# Mutating a minibinder against the yeast protein Tah1

The surface covered by this binder had two parts: a patch of helices bearing basic, polar and nonpolar side chains, and an extended C-terminal segment rich in valine. Both belong to Tah1, the TPR repeat-containing protein associated with Hsp90 from Saccharomyces.

Target sequence: MSQFEKQKEQGNSLFKQGLYREAVHCYDQLITAQPQNPVGYSNKAMALIKLGEYTQAIQMCQQGLRYTSTAEHVAIRSKLQYRLELAQGAVGSVQIPVVEVDELPEGYDRS

Starting binder, 86 residues: SGPLEIVIYRPRKRPLIVAVIRRGGKELLIYAHLQKDGRWRAEKVIDSDGRELSKDEAEEAIEEHLSGYQVENPVMASVLDSILLD

This is the structural model for those sequences.
């Protein structure tokens, strides 16, 4: 595993623990190591959104999008675009019921 | 376009959920399993045609369906974090 991948996974582990500021530090190191790789910007933007630091998240999304002009970056471009919407507050809320069942509905048990 | 609807089905005796995302007459199914740390990890995403999507296809489809909405439900947020974090 490369040093880039190790730092990314360390940041992701911190993120999953809710340690968003610490995750931002790790993601900053990704950006420093590979400034034209949109992954560091995408992950940092997500952590900044969790922290409520929307202006910085907007900046990260805009910077990351500069490096997503090729077809190989379609998925990460979509991530950055959605995170930009979130940071700009251009979103509504959705209510999500959780339905406990004995069996999954017909057609949904496809594991 | 159109209203977004999400429902989560949780079988009582399995460490599994199925998140059903509906928008514009299209449906995505996200199958997620409960991890030892209490978080949910997405294992499989199926589109309206019954096709299992690749990771990149799933990310794109999910973001298209979620466009214009934020997800605050903790279970769904956990599932989404497992898919959308690089």
């Amino acid at each position: 595993m490369s040093q880039f991948e190790k730092q990314k996974e360390q940041g992701n582990s911190l993120f999953k623990q809710g340690l968003y500021r610490e995750a931002v530090h790790c993601y900053d190191q990704l950006i420093t190591a590979q400034p034209q790789n949109p992954v560091g910007y995408s992950n940092k933007a997500m952590a900044l959104i969790k922290l409520g630091e929307y202006t910085q998240a907007i900046q990260m999304c805009q910077q990351g999008l500069r490096y997503t002009s090729t077809a190989e970056h379609v998925a990460i471009r979509s991530k950055l675009q959605y995170r930009l919407e979130l940071a700009q507050g251009a979103v509504g809320s959705v209510q999500i019921p959780v339905v406990e069942v004995d069996e999954l509905p017909e057609g949904y048990d496809r594991s | 376009s159109g209203p977004l609807e999400i429902v989560i089905y949780r079988p009582r005796k399995r460490p599994l959920i199925v998140a059903v995302i509906r928008r514009g007459g299209k449906e995505l199914l996200i199958y997620a399993h409960l991890q030892k740390d209490g978080r949910w990890r997405a294992e499989k995403v199926i589109d309206s045609d019954g096709r299992e999507l690749s990771k990149d296809e799933a990310e794109e489809a999910i973001e298209e369906h979620l466009s214009g909405y934020q997800v605050e439900n903790p279970v769904m947020a956990s599932v989404l974090d497992s898919i959308l974090l690089d």

All structures, and all verdicts on whether a mutation strengthened, weakened or preserved binding, were computed rather than measured. Each design was built on the current lead, the best design up to that point, and its mutations were carried forward only if it became the lead.

## V18R + E63L

Binder Val18, in strand 2, touched target Leu104. Glu63, in helix 1, lay against target Ser78, Lys79 and Tyr82 and hydrogen-bonded to the Lys79 backbone. The design was predicted to bind far better and became the current lead.

Leu63 kept the same neighbours without the hydrogen bond, and Arg18 still touched Leu104. Leucine probably suited the aromatic ring and lysine methylenes better than a carboxylate, which is costly to bury, although neither mutation was tested alone.

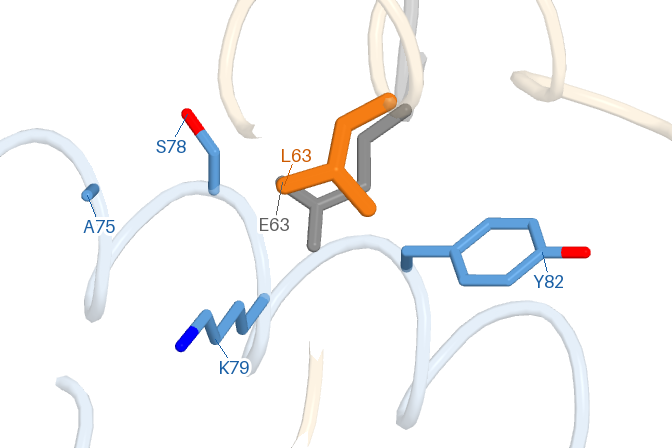
E63L beside target Ser78, Lys79 and Tyr82, with the old side chain gray, the new one orange and target residues blue. Dashes in these pictures mark polar contacts in a single prediction; the description keeps to bonds found in a majority of the models.

## I8M + P11W

In binder strand 1, Ile8 touched target Ile96 and Val98 and paired with the backbone of Pro97 and Val99, while Pro11 met target Leu104. Predicted binding was essentially unchanged.

Met8 preserved its position's contacts. Trp11 spread over target Val101, Glu103, Leu104 and Pro105, but binder Arg18 and Tyr31 left Leu104, so gains and losses may have cancelled.

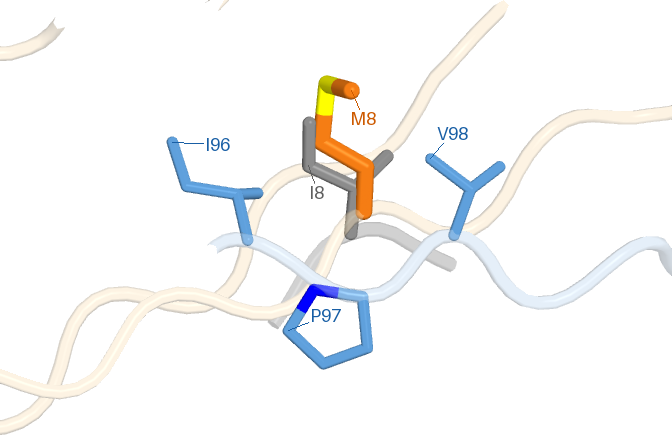
I8M with target Ile96, Pro97 and Val98.

## Y69L + E72Q

Both mutations lay in the binder loop after helix 1, where the Tyr69 backbone hydrogen-bonded to target Tyr82 and Glu72 grazed target Ser93. The result was a large predicted loss.

Leu69 kept that bond and added contacts with target Gly92 and Val94, while Gln72 stayed peripheral. Binder Gly68, however, lost its hydrogen bond to target Glu85. The aromatic ring may have supported the loop's shape, though an effect of Gln72 could not be excluded.

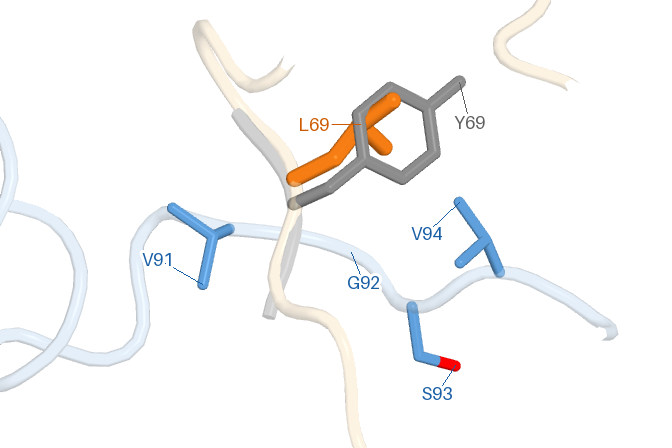
Y69L alongside target Val91 through Val94.

## V7R + E59D + D81K

Binder Val7, in strand 1, rested on target Pro97. Glu59, in helix 1, formed a salt bridge with target Lys79, and Asp81, in helix 2, formed one with target Lys50 while touching Phe15 and Met46. The design was far inferior by the score.

The binder could not be placed reliably, leaving the new contacts unknown. Repulsion between Lys81 and target Lys50 was one plausible cause, but any of the mutations could have contributed.

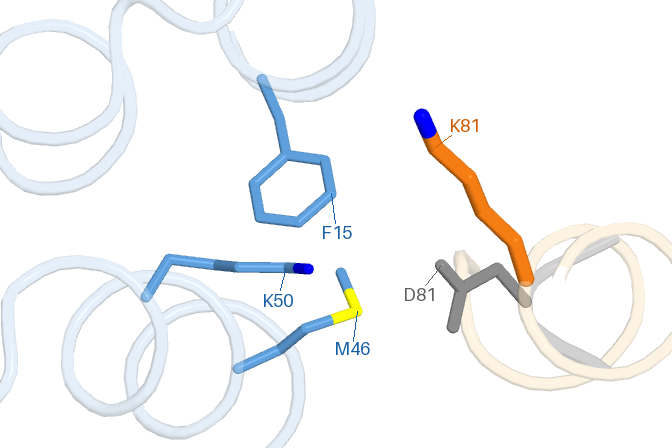
D81K with target Phe15, Met46 and Lys50.

## Y9F + R18P + L85Y

In the binder's strands, Tyr9 touched target Val99 and Arg18 touched target Leu104. Near its C-terminus, Leu85 sat among target Asn12, Phe15, Lys16 and Met46. This combination underperformed badly in silico.

Phe9 added target Val101, Pro18 made no lasting contact, and Tyr85 lost Phe15 while gaining a backbone hydrogen bond to target Lys79. Proline, which lacks an amide hydrogen, may have disturbed strand 2, or tyrosine may have fitted the leucine's site poorly.

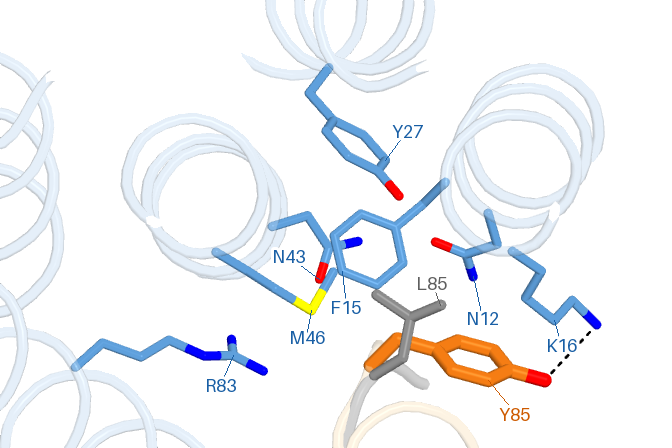
L85Y among target Asn12, Phe15, Lys16 and Met46.

## L66Y

Binder Leu66, at the end of helix 1, leaned on target Tyr82. With tyrosine in its place, the design was predicted to bind worse.

Tyr66 still touched Tyr82, and the scattered changes elsewhere did not explain the loss. The site may simply have accommodated leucine more easily than a rigid ring.

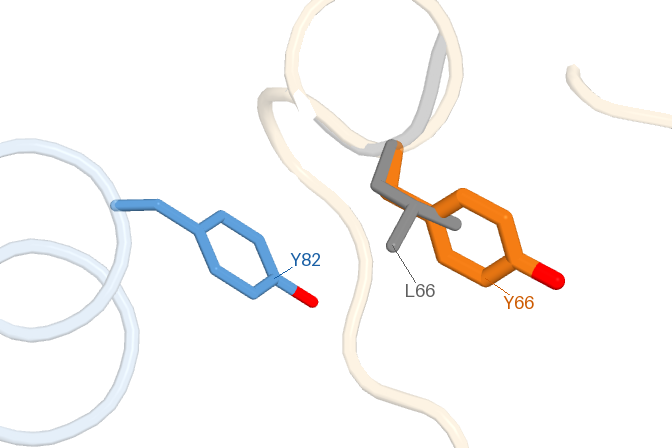
L66Y next to target Tyr82.

## R41E + Q70T

Binder Arg41, in strand 4, had no consistent target partner. The loop residue Gln70 touched target Val91 and hydrogen-bonded to Gly92 and Ser93. The design was level with the current lead by the score.

Glu41 only brushed target Lys16. Thr70 lost the Ser93 bond but kept the backbone pairing with Gly92, suggesting that the main chain mattered most here.

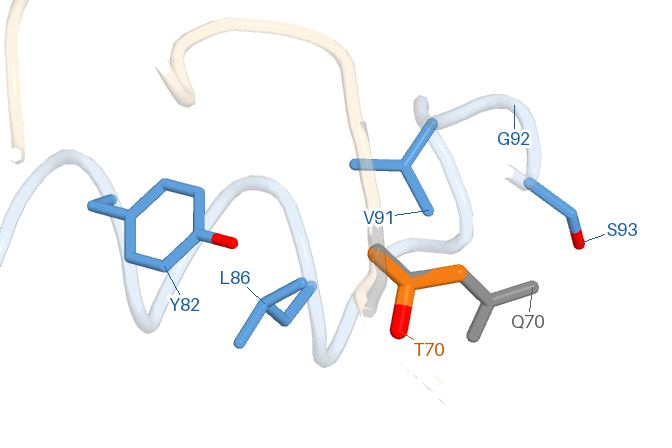
Q70T with target Val91, Gly92 and Ser93.

## L63A + D86P

Binder Leu63 covered target Ser78, Lys79 and Tyr82, whereas the terminal Asp86 only skimmed target Lys8, Asn12 and Lys79. A predicted loss followed.

Ala63 reached only Ser78. Pro86 gained contacts with target Asn12, Phe15, Asn43 and Met46, so either these failed to repay the packing lost from helix 1 or removing the acidic side chain carried its own cost.

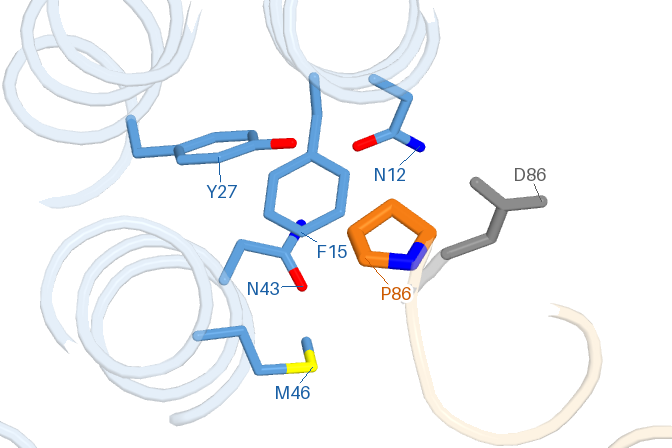
D86P near target Asn12, Phe15, Asn43 and Met46, with the old binder laid onto the new pose.

## I6M

Binder Ile6, in strand 1, lay against target Val94 and Ile96. Methionine made no appreciable difference to predicted binding.

Met6 touched the same residues, so this nonpolar patch seemed to accept either a branched or a linear side chain.

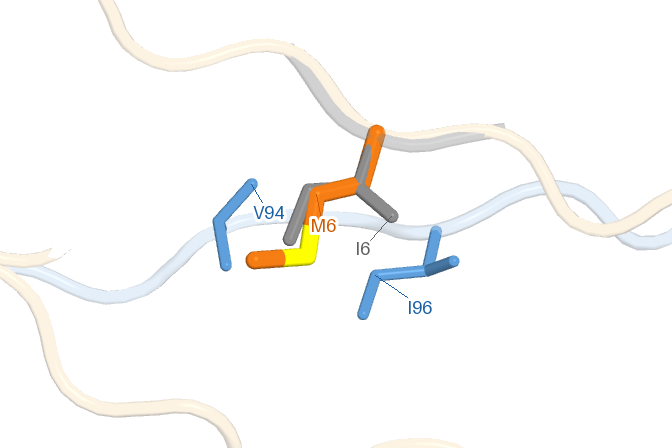
I6M with target Val94 and Ile96.

## Y31H + L84Q

Binder Tyr31, in strand 3, touched target Leu104, and the backbone of Leu84, in helix 2, hydrogen-bonded to target Lys79. The design was predicted to bind far worse.

Both interactions disappeared: His31 merely grazed target Arg110, and Gln84 grazed target Met46 and Arg83. A loosened anchor at the end of helix 2 was a possible cause, though the two effects were not separated.

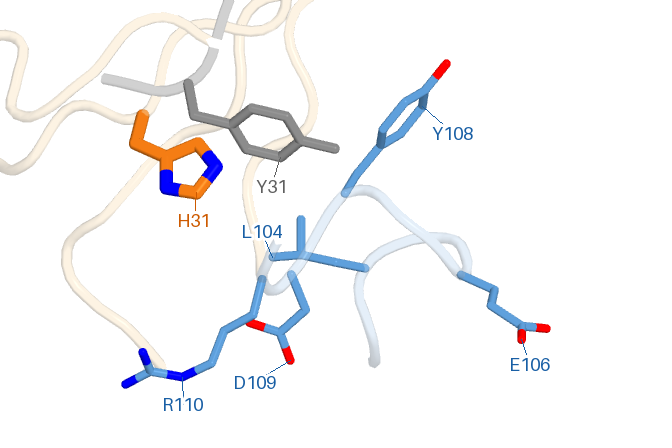
Y31H near target Leu104, Tyr108 and Arg110.

## I6M + K44Y

The mutation of binder Ile6, which touched target Val94 and Ile96, returned alongside one at Lys44, a strand 4 residue without a stable contact in the current lead. In silico, the pair performed about as well as the lead.

Met6 again kept its neighbours and Tyr44 reached target Arg110, while binder Leu85 left target Met46. The added contact apparently brought no net benefit.

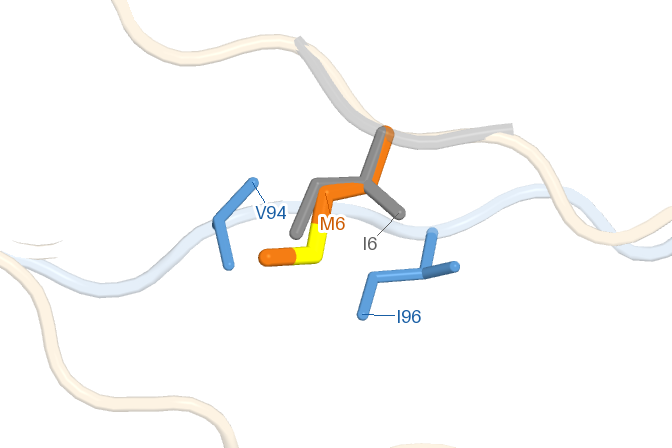
I6M beside target Val94 and Ile96.

## R10I

Binder Arg10, in strand 1, paired through its backbone with target Val99 and Val101. The mutation brought neither a predicted gain nor a loss.

Ile10 retained those hydrogen bonds and also touched target Val98. Strand pairing, which either residue can support, was probably this position's main contribution.

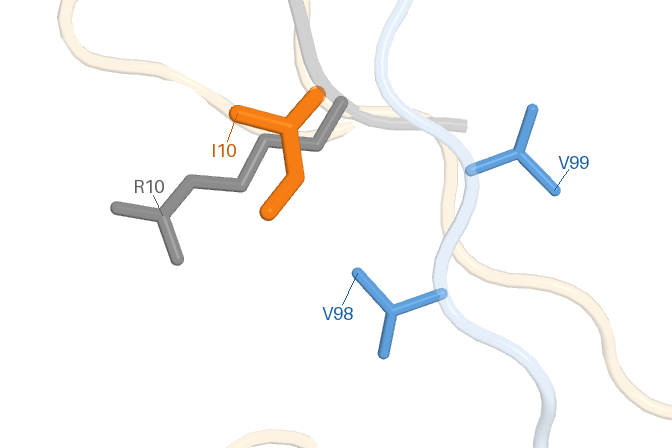
R10I with target Val98 and Val99.

## E59I

Binder Glu59, in helix 1, lay along target Lys79 and formed a salt bridge with it. The isoleucine design was superior by the score and became the current lead.

Ile59 touched both target Ala75 and Lys79, and neighbouring binder Glu60 gained contacts with target Val74 and Ala75. Nonpolar packing seemed to be worth more here than the salt bridge, whose attraction would be partly offset by desolvation.

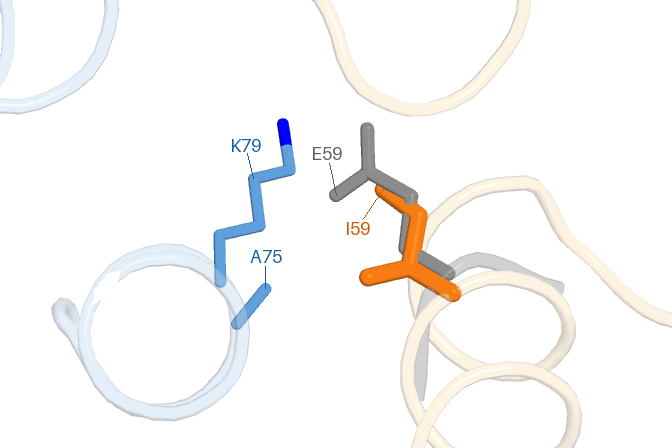
E59I with target Ala75 and Lys79.

## L29M + L84P

Binder Leu29, in strand 3, touched target Tyr108. Leu84 rested on target Lys79, and its backbone hydrogen-bonded to Lys79 and Arg83. The predicted loss was large.

Met29 had no persistent contact, and Pro84 retained only the Lys79 bond. Binder Glu60 also lost its hydrogen bonds to the target. Proline may have distorted the end of helix 2, although losing the Tyr108 contact could also have mattered.

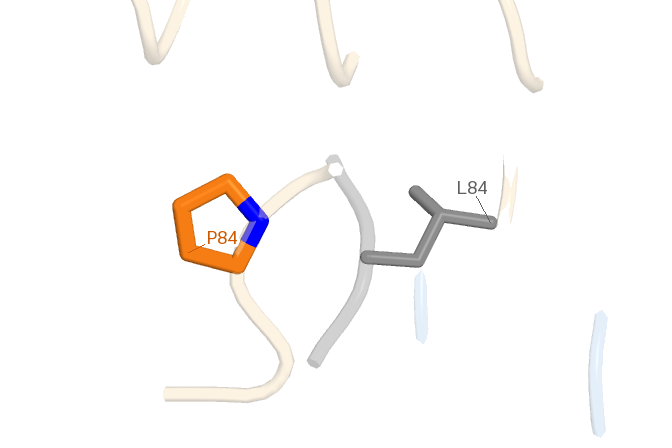
L84P, with the old binder laid onto the new pose and no target residue near enough to draw.

## Y31N + Y69F

Binder Tyr31 now touched target Leu104 and Tyr108, and the Tyr69 backbone hydrogen-bonded to target Tyr82. The design was predicted to bind about as well as the current lead.

Asn31 barely reached Tyr108, suggesting that the ring at position 31 was dispensable. Phe69 kept the backbone bond and touched target Gly92. Set against the Leu69 design, this hinted that position 69 needed its ring but not its hydroxyl.

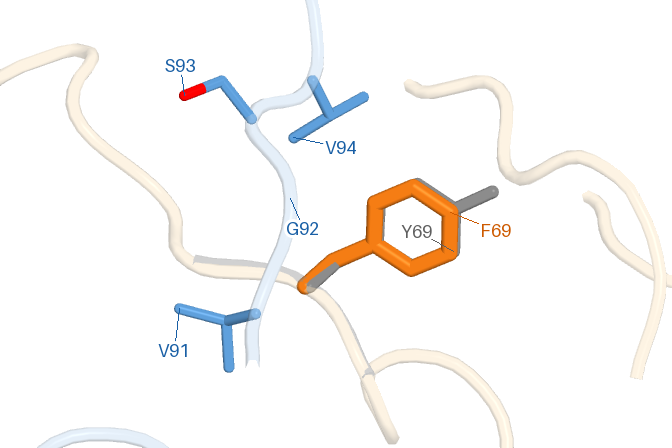
Y69F alongside target Val91 through Val94.

## E60W + D81Y

Binder Glu60, in helix 1, touched target Val74 and hydrogen-bonded to Ala75 and Ser78. Asp81 held its salt bridge to target Lys50, beside Phe15 and Met46. The design underperformed by a wide margin in silico.

Both aromatic replacements kept the packing but lost the polar interactions, and binder Leu85 left target Asn43 and Met46. Both designs lacking Asp81 had thus fared very poorly, which implicated its salt bridge without isolating it.

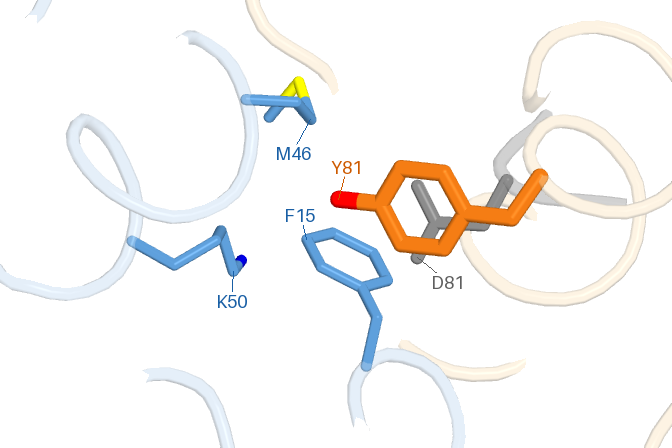
D81Y with target Phe15, Met46 and Lys50.

## R18V + E60V + V75I

Binder Arg18 touched target Leu104 and Pro105, Glu60 engaged target Val74, Ala75 and Ser78, and Val75, in helix 2, had no regular target contact. The outcome was a predicted gain, and this design became the current lead.

Ile75 reached target Val98, Val60 kept only Val74, and the restored Val18 touched Leu104. Binder Tyr9 and Val20 also met target Tyr108. Added nonpolar contact probably helped, though no mutation could be credited alone. The reversion also suggested that Leu63 had driven the gain from V18R + E63L.

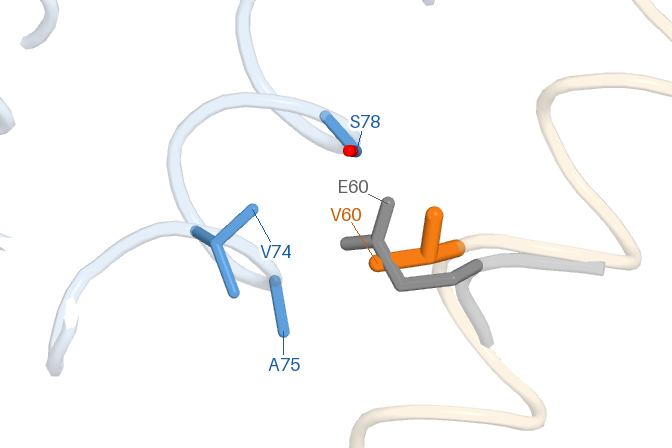
E60V with target Val74, Ala75 and Ser78.

## L84E

Binder Leu84, closing helix 2, touched target Lys79 and made backbone hydrogen bonds to Lys79 and Arg83. Glutamate was roughly equivalent by the score and was not kept.

Glu84 preserved both bonds, touched target Met46 and added a salt bridge with Arg83. Since the Gln84 and Pro84 designs had each lost a backbone bond, those bonds appeared to matter more than the leucine side chain.

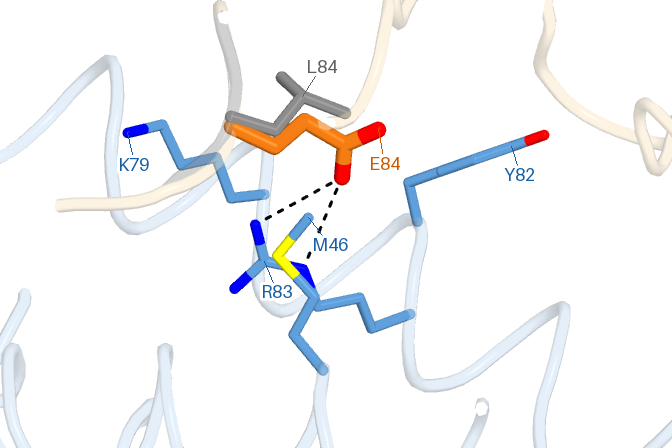
L84E among target Met46, Lys79 and Arg83.

## The best design and what Tah1 wants from a binder

The best design carried E59I + E60V + E63L + V75I and was predicted to bind far better than the start, with a confidently modelled interface.

Final sequence: SGPLEIVIYRPRKRPLIVAVIRRGGKELLIYAHLQKDGRWRAEKVIDSDGRELSKDEAIVAILEHLSGYQVENPIMASVLDSILLD

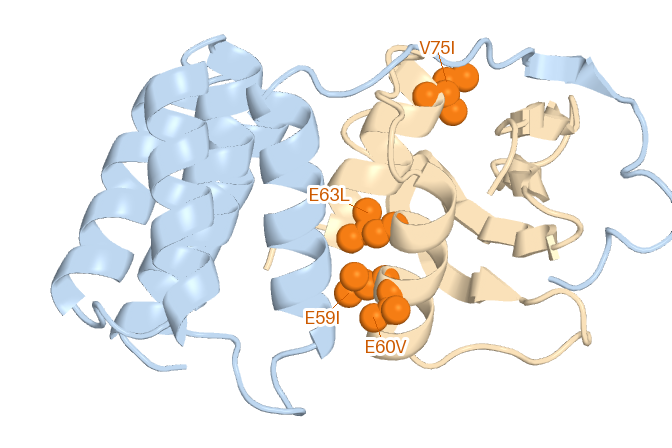
The whole final complex, with the target pale blue, the binder pale orange and side chains that differ from the start as orange spheres.

The predictions favored an aliphatic face on binder helix 1, with Ile59, Val60, Leu63 and Leu66 covering target Val74, Ala75, Ser78, Lys79 and Tyr82. Single mutations supported isoleucine over glutamate at 59 and leucine over tyrosine at 66; the evidence at 60 and 63 came from combinations.

Along the target's extended segment, the models favored backbone pairing through binder positions 8, 10, 12 and 70, flanked by nonpolar side chains at 6, 8 and 75, with Leu29 on target Tyr108 and probably an aromatic residue at 69. At the binder's C-terminal end, they favored Asp81 opposite target Lys50, a backbone at 84 able to bond to target Lys79 and Arg83, and Leu85 against target Phe15 and Met46.

The changes to avoid, each seen only in combinations with a predicted loss, were proline at 18 or 84, glutamine at 84, alanine at 63, leucine at 69, tyrosine at 85 and removal of the acid at 81. Extra contacts alone, as at binder positions 10, 11 and 44, were not enough to improve predicted binding.